Mutations in a minibinder against a gammaproteobacterial phosphoesterase

The target is a phosphoesterase from Gammaproteobacteria.

Target sequence: MRIVILADTHGYLDPRIADHARGADWVIHAGDVGADVAAACGALGERLQIVAGNNDPADCPWPARAEIDLPGGTLAIMHGHQWPARVRHDRLRAYFAGARAIVLGHSHRRVLDTETTPWLINPGAAGKSRAFGGPSYVELIARDHDWQITPHVFTPRSRMRGR

Starting binder sequence: SYEEVLEKFEKIVDEMKNNPIDEELIKKAQEAVKKAKEVLAEFIANRPVSPKLNYKIAKALANLWELIQEYKEKLEEKLKQ

This is the structural model for those sequences.
Amino acid sequence: MRIVILADTHGYLDPRIADHARGADWVIHAGDVGADVAAACGALGERLQIVAGNNDPADCPWPARAEIDLPGGTLAIMHGHQWPARVRHDRLRAYFAGARAIVLGHSHRRVLDTETTPWLINPGAAGKSRAFGGPSYVELIARDHDWQITPHVFTPRSRMRGR
Amino acid sequence: SYEEVLEKFEKIVDEMKNNPIDEELIKKAQEAVKKAKEVLAEFIANRPVSPKLNYKIAKALANLWELIQEYKEKLEEKLKQ
């Protein structure tokens, strides 16, 4: 099962990431979506799980947290803004103690921590020119006996401006 | 959770009675709450959740959300007058 994990689009989904999300069994948006990204992901609507981030409207129809049962275990999703950075990872692991992996966003910093179960996966920001090397997403391949994660990072569009 | 979203939206729909600016829209919102509750019960009862079932509850909540936004827009228009 192929899962595309992205977050922190803030109103713009990088079209290279959108292209790679096509044909995924699940697309996960870990929050801070912005108004136009839901429309851009419209073709993925039956396979899309969104959670709300701190910059999403309080009245949006997206849940604050979600869990998806995959081959080999549960994938939990929560933006992570609910806790300060210093304790965020520990609080997420306690909150989702039964999950195999936890997807978060918020920091825009990629995290691929597979040293401890539940794993922690922050895909970075999938929008315009953000810090930490450019727009990114994470691919998860989930099998009954093995999970593999691969980060994908693209050249920032702002660095390509006028070039 | 989807339960928390539906609880929030149901409270908003219940409060529409205090400003009944469009009775037909309020009835549609109340029916959308009832539908979302039925779909949520199906979602809770059926694990593992498929993408189709997840879409079904997400769609029900999105439809309800649209009715709530329409109500808020109409209320805002009346308050400008």

All structures and binding outcomes described here are computational predictions, not assay results.

1. P48A is predicted to weaken binding greatly relative to the starting binder, which remains the template (the best design so far). Binder Pro48 sits in a loop and rests against target Asp69, whereas the alanine design has no reliable placement on the target. Proline restricts the backbone, so it may hold this loop in shape as well as supply a contact.

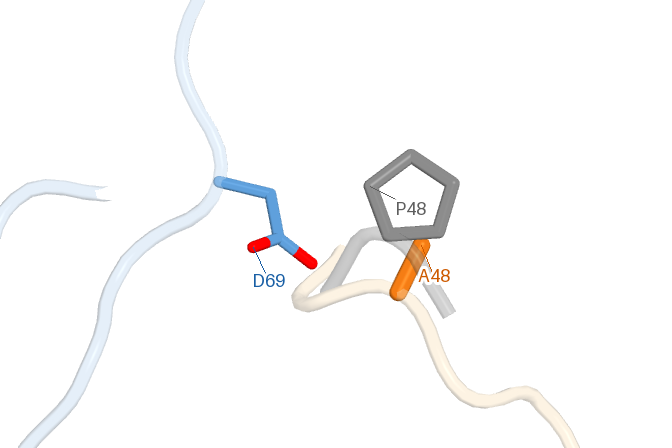
P48A laid onto the template's pose near target Asp69, with the old side chain in gray, the new one in orange and target residues in blue. Only one of the repeated predictions is pictured each time, with dashes for its possible hydrogen bonds; the discussion ignores those that don't recur across predictions.

2. S1M is computed to be about neutral and is not kept. The binder's terminal Ser1 only grazes target Pro63, Ala64 and Arg65, while the longer methionine lies against Pro63 and Ala66. Elsewhere, the salt bridge from binder Arg47 to target Asp69 disappears, so a gain and a loss may cancel.

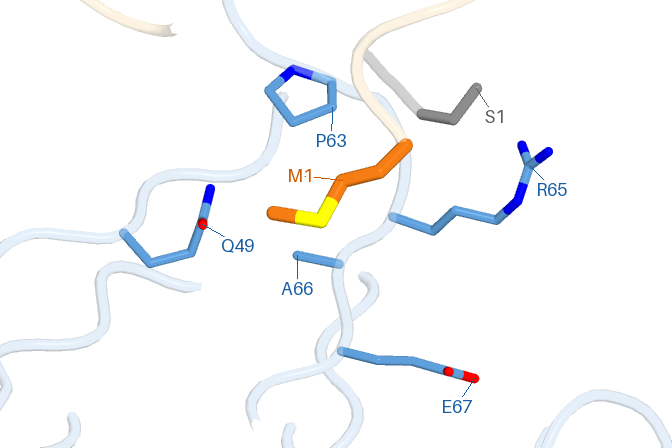
S1M with target Gln49, Pro63, Arg65, Ala66 and Glu67.

3. K8F is predicted to diminish binding sharply, and the template stands. Lys8, in binder helix 1, donates a hydrogen bond to the backbone of target Ala58. A phenyl ring cannot do this and adds bulk, which may explain why no dependable binding mode emerges.

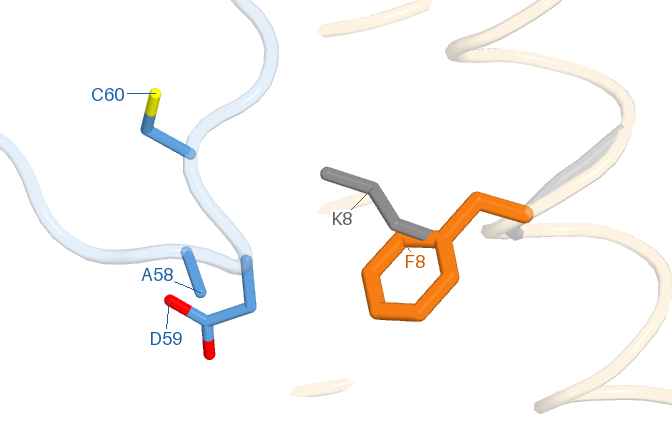
K8F overlaid on the template's pose, with target Ala58, Asp59 and Cys60.

4. R47Y is computed to be strongly unfavorable and is discarded. Binder Arg47 reaches from its loop to form a salt bridge with target Asp69; with uncharged tyrosine, the arrangement of the complex becomes uncertain. The lost charge pair is probably only part of the reason, since design 2 loses the same bridge at little net cost.

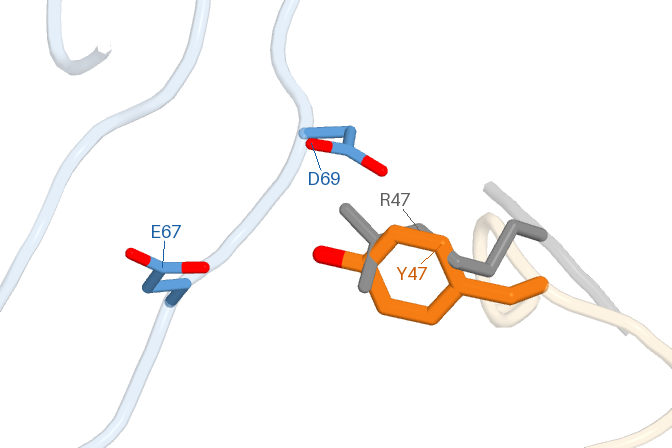
R47Y superimposed on the template's pose, with target Glu67 and Asp69.

5. E4D+F9L is predicted to weaken binding substantially, so neither mutation is retained. In binder helix 1, Glu4 pairs with target Arg65, but the shorter aspartate makes no lasting contact. Binder Phe9 lies against target Pro61, whereas leucine meets Asp59, a poorer partner for a nonpolar group. Binder Arg47 also loses its bridge to target Asp69, and binder Tyr55 its contact with target Gly45. The effects of the two mutations cannot be separated.

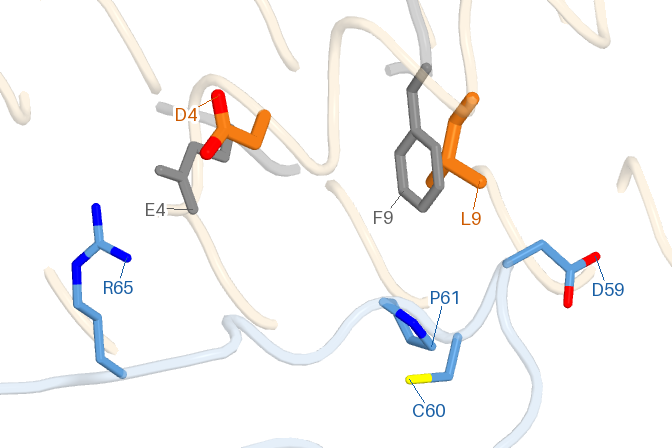
E4D+F9L with target Asp59, Cys60, Pro61 and Arg65.

6. K52E is predicted to strengthen binding, and this design becomes the template. Lys52, in binder helix 3, only brushes target Glu46, while glutamate forms a salt bridge with the adjacent target Arg47. Reversing the charge appears to turn a marginal position into a useful one by giving that arginine a complementary partner.

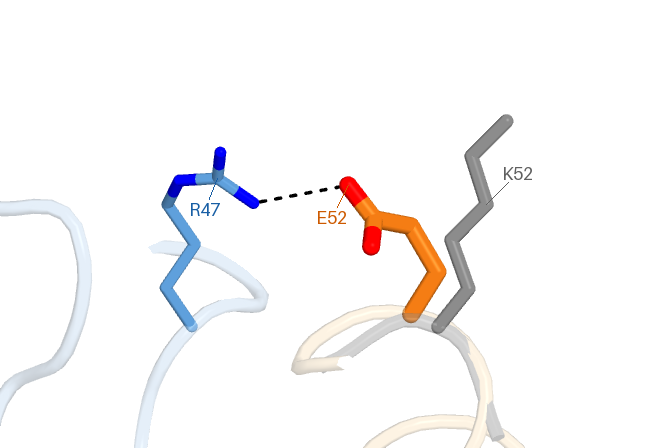
K52E with target Arg47.

7. E4P+E52Q is computed to be unfavorable against the new template and is set aside. Binder Pro4 has no persistent contact to replace the bridge to target Arg65, and proline may also disturb helix 1. Neutral binder Gln52 leans on target Glu46 instead of pairing with target Arg47. Binder Ser1 gains packing and a backbone hydrogen bond with target Arg65, and binder Pro51 reaches target Glu46, but binder Val5 leaves target Pro63. The gains apparently fail to offset the lost salt bridges, though neither mutation can be blamed alone.

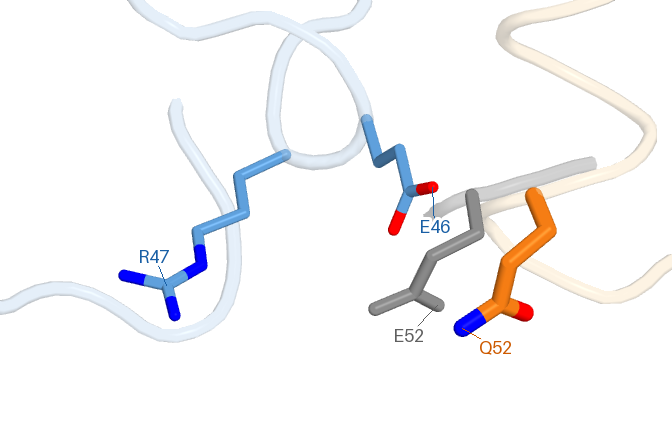
E52Q with target Glu46 and Arg47.

8. For S50G+E52R, binding is predicted to diminish greatly, leaving the template unchanged. Binder Ser50, in the loop, scarcely meets target Trp26, and binder Glu52 pairs with target Arg47; the mutated binder finds no convincing placement. Glycine may loosen the loop, and arginine puts like charges together. Repulsion alone is a doubtful explanation, however, because the starting binder accommodates lysine at position 52.

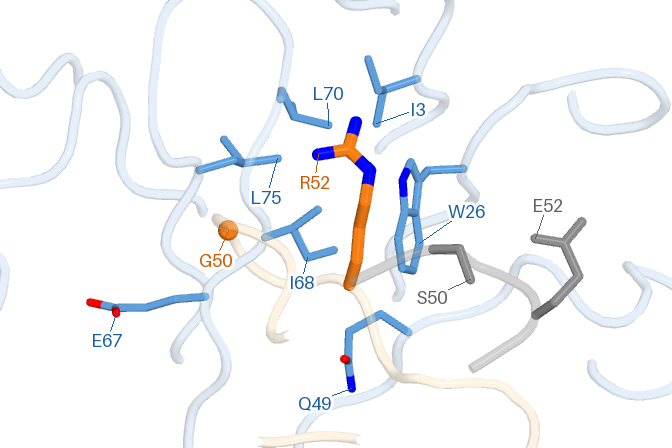
S50G+E52R laid onto the template's pose, with target residues including Trp26, Gln49, Glu67 and Ile68.

9. Y55W+A62V is predicted to boost binding, and both helix 3 mutations join K52E in the template. Binder Tyr55 contacts target Glu46, while the larger tryptophan also reaches Cys41 and Leu48. Binder Ala62 just skims target Pro61, whereas valine settles against Val37, Pro61 and Trp62. Covering more nonpolar target surface is the likely benefit, although the share due to each mutation is unknown.

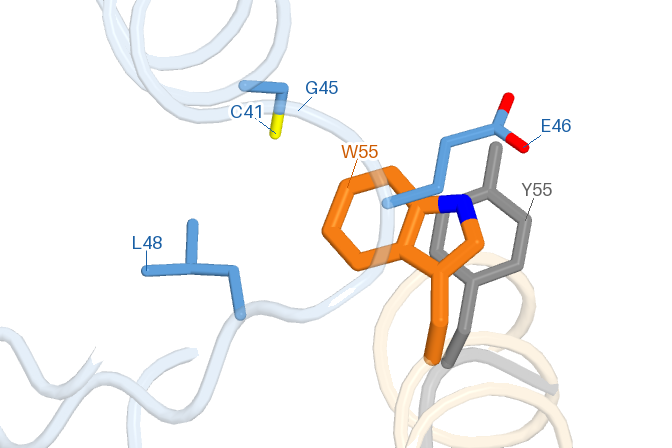
Y55W with target Cys41, Gly45, Glu46 and Leu48.

10. With R47N, binding is predicted to weaken severely, so arginine stays. The template's salt bridge from binder Arg47 to target Asp69 gives way to a complex that cannot be modelled with confidence. A small amide serves no better than the aromatic ring of design 4, suggesting that this loop position depends on arginine's combination of reach and charge.

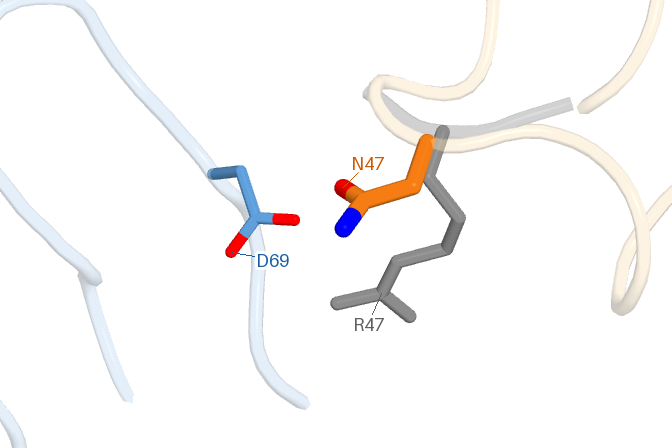
R47N overlaid on the template's pose, with target Asp69.

11. N54L is computed to be highly unfavorable and is dropped. Asn54, in binder helix 3, sits against target Trp26 and hydrogen bonds to the backbone of target Leu48. Leucine is similar in size, yet the design has no well-defined bound position. The amide probably matters, since a nonpolar replacement would leave a target backbone group without its partner.

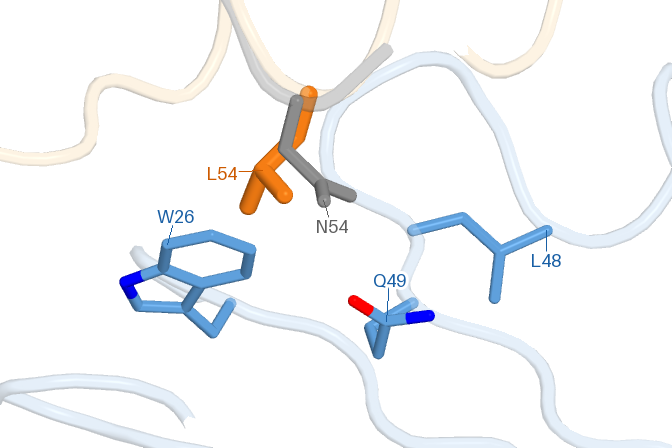
N54L superimposed on the template's pose, with target Trp26, Leu48 and Gln49.

12. E52D is predicted to diminish binding greatly, and the template keeps glutamate. Binder Glu52 bridges to target Arg47, but aspartate, one methylene shorter, holds no stable contact. The salt bridges from binder Glu4 to target Arg65 and from binder Arg47 to target Asp69 vanish too. Negative charge seems to help only with sufficient reach, though the local contacts do not explain the more distant losses.

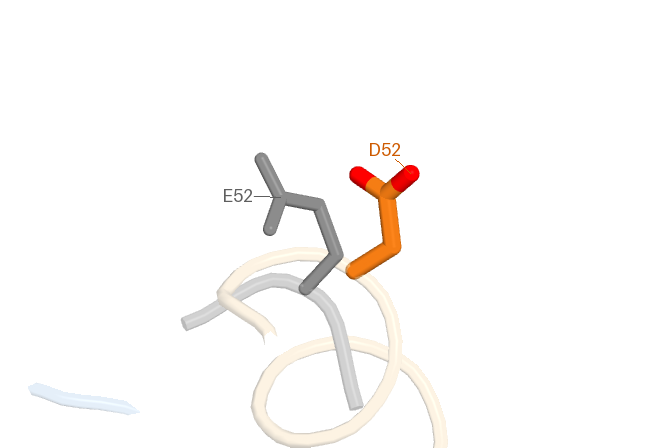
E52D, with the template binder laid onto the new pose.

13. K72Y is computed to be very unfavorable and is not adopted. Lys72, in binder helix 3, forms a salt bridge with target Asp59, and tyrosine leaves the binder without a trustworthy orientation. A flexible, positive side chain presumably suits this carboxylate better than a bulky neutral ring does.

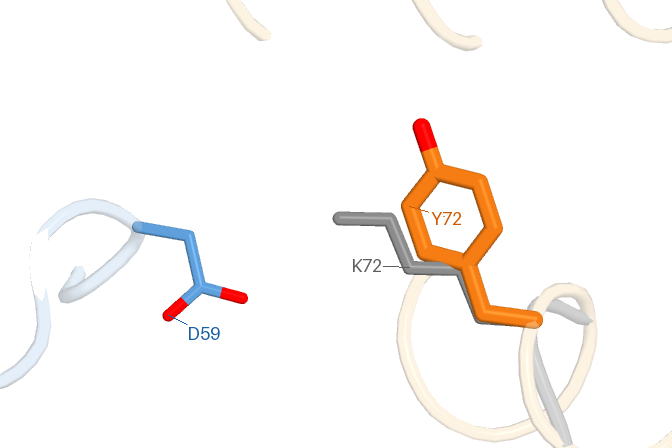
K72Y laid onto the template's pose, with target Asp59.

14. P51R is predicted to weaken binding drastically, so proline is retained. Pro51, early in binder helix 3, nestles against target Trp26 and Arg47; with arginine, no reliable complex emerges. A long, positive side chain may fit poorly beside the target's own arginine, and the loss of proline's rigidity could add to the cost.

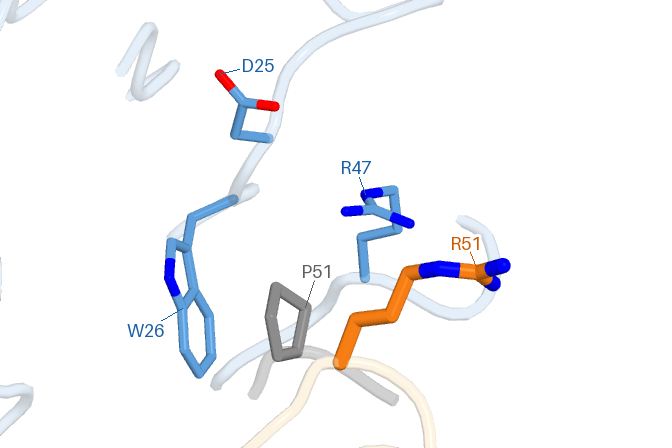
P51R overlaid on the template's pose, with target Asp25, Trp26 and Arg47.

15. A58I is computed to be favorable and enters the template. Ala58, in binder helix 3, makes no consistent contact, whereas isoleucine extends to target Leu48. Binder Trp55 gives up its own contact with that leucine, and binder Asn54 gains a hydrogen bond to target Gln49. The branched side chain plausibly fills a nonpolar gap while its neighbors adjust.

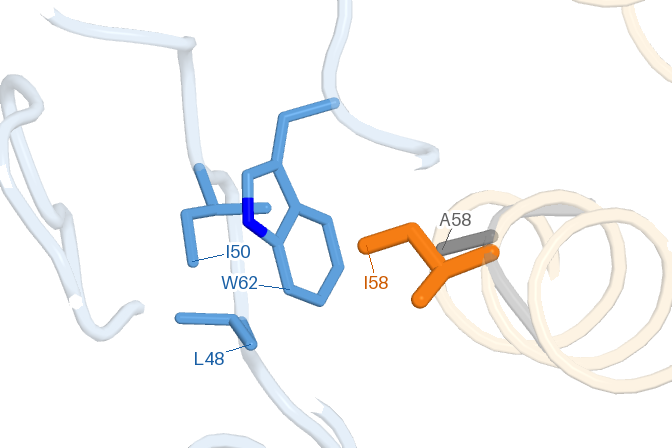
A58I with target Leu48, Ile50 and Trp62.

Design 15 is the best overall. It carries K52E+Y55W+A58I+A62V, has a confidently modelled interface and is predicted to bind far more strongly than the starting binder.

Final binder sequence: SYEEVLEKFEKIVDEMKNNPIDEELIKKAQEAVKKAKEVLAEFIANRPVSPELNWKIIKALVNLWELIQEYKEKLEEKLKQ

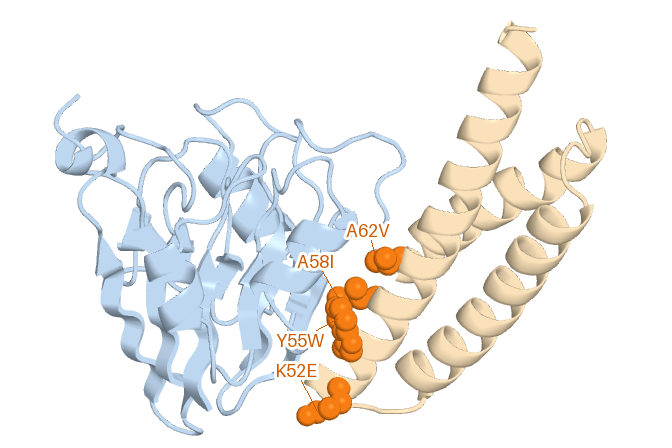
The whole final complex, with the target in pale blue, the binder in pale orange and side chains that differ from the start as orange spheres.

Against this target, the predictions favor a helix 3 with ample nonpolar side chains: Trp55 against target Cys41 and Glu46, Ile58 against target Leu48, and Val62 and Trp65 around target Val37 and Pro61. In binder helix 1, Tyr2, Val5 and Phe9 cover the surface formed by target Pro61 and Pro63. Binder Trp55 and Val62 are supported only as a pair, and binder Tyr2, Val5 and Trp65 only by their modelled contacts.

Around this packing, the predictions favor long, complementary charged side chains: binder Glu4 for target Arg65, binder Arg47 for target Asp69, binder Glu52 for target Arg47, and binder Lys72 for target Asp59, which also accepts a hydrogen bond from binder Gln69. They also favor keeping binder Lys8 and Asn54, which hydrogen bond to the target backbone, and the compact prolines at binder positions 48 and 51. They argue against replacing those prolines, shortening the glutamates, or exchanging charged and hydrogen-bonding side chains for aromatic or aliphatic ones.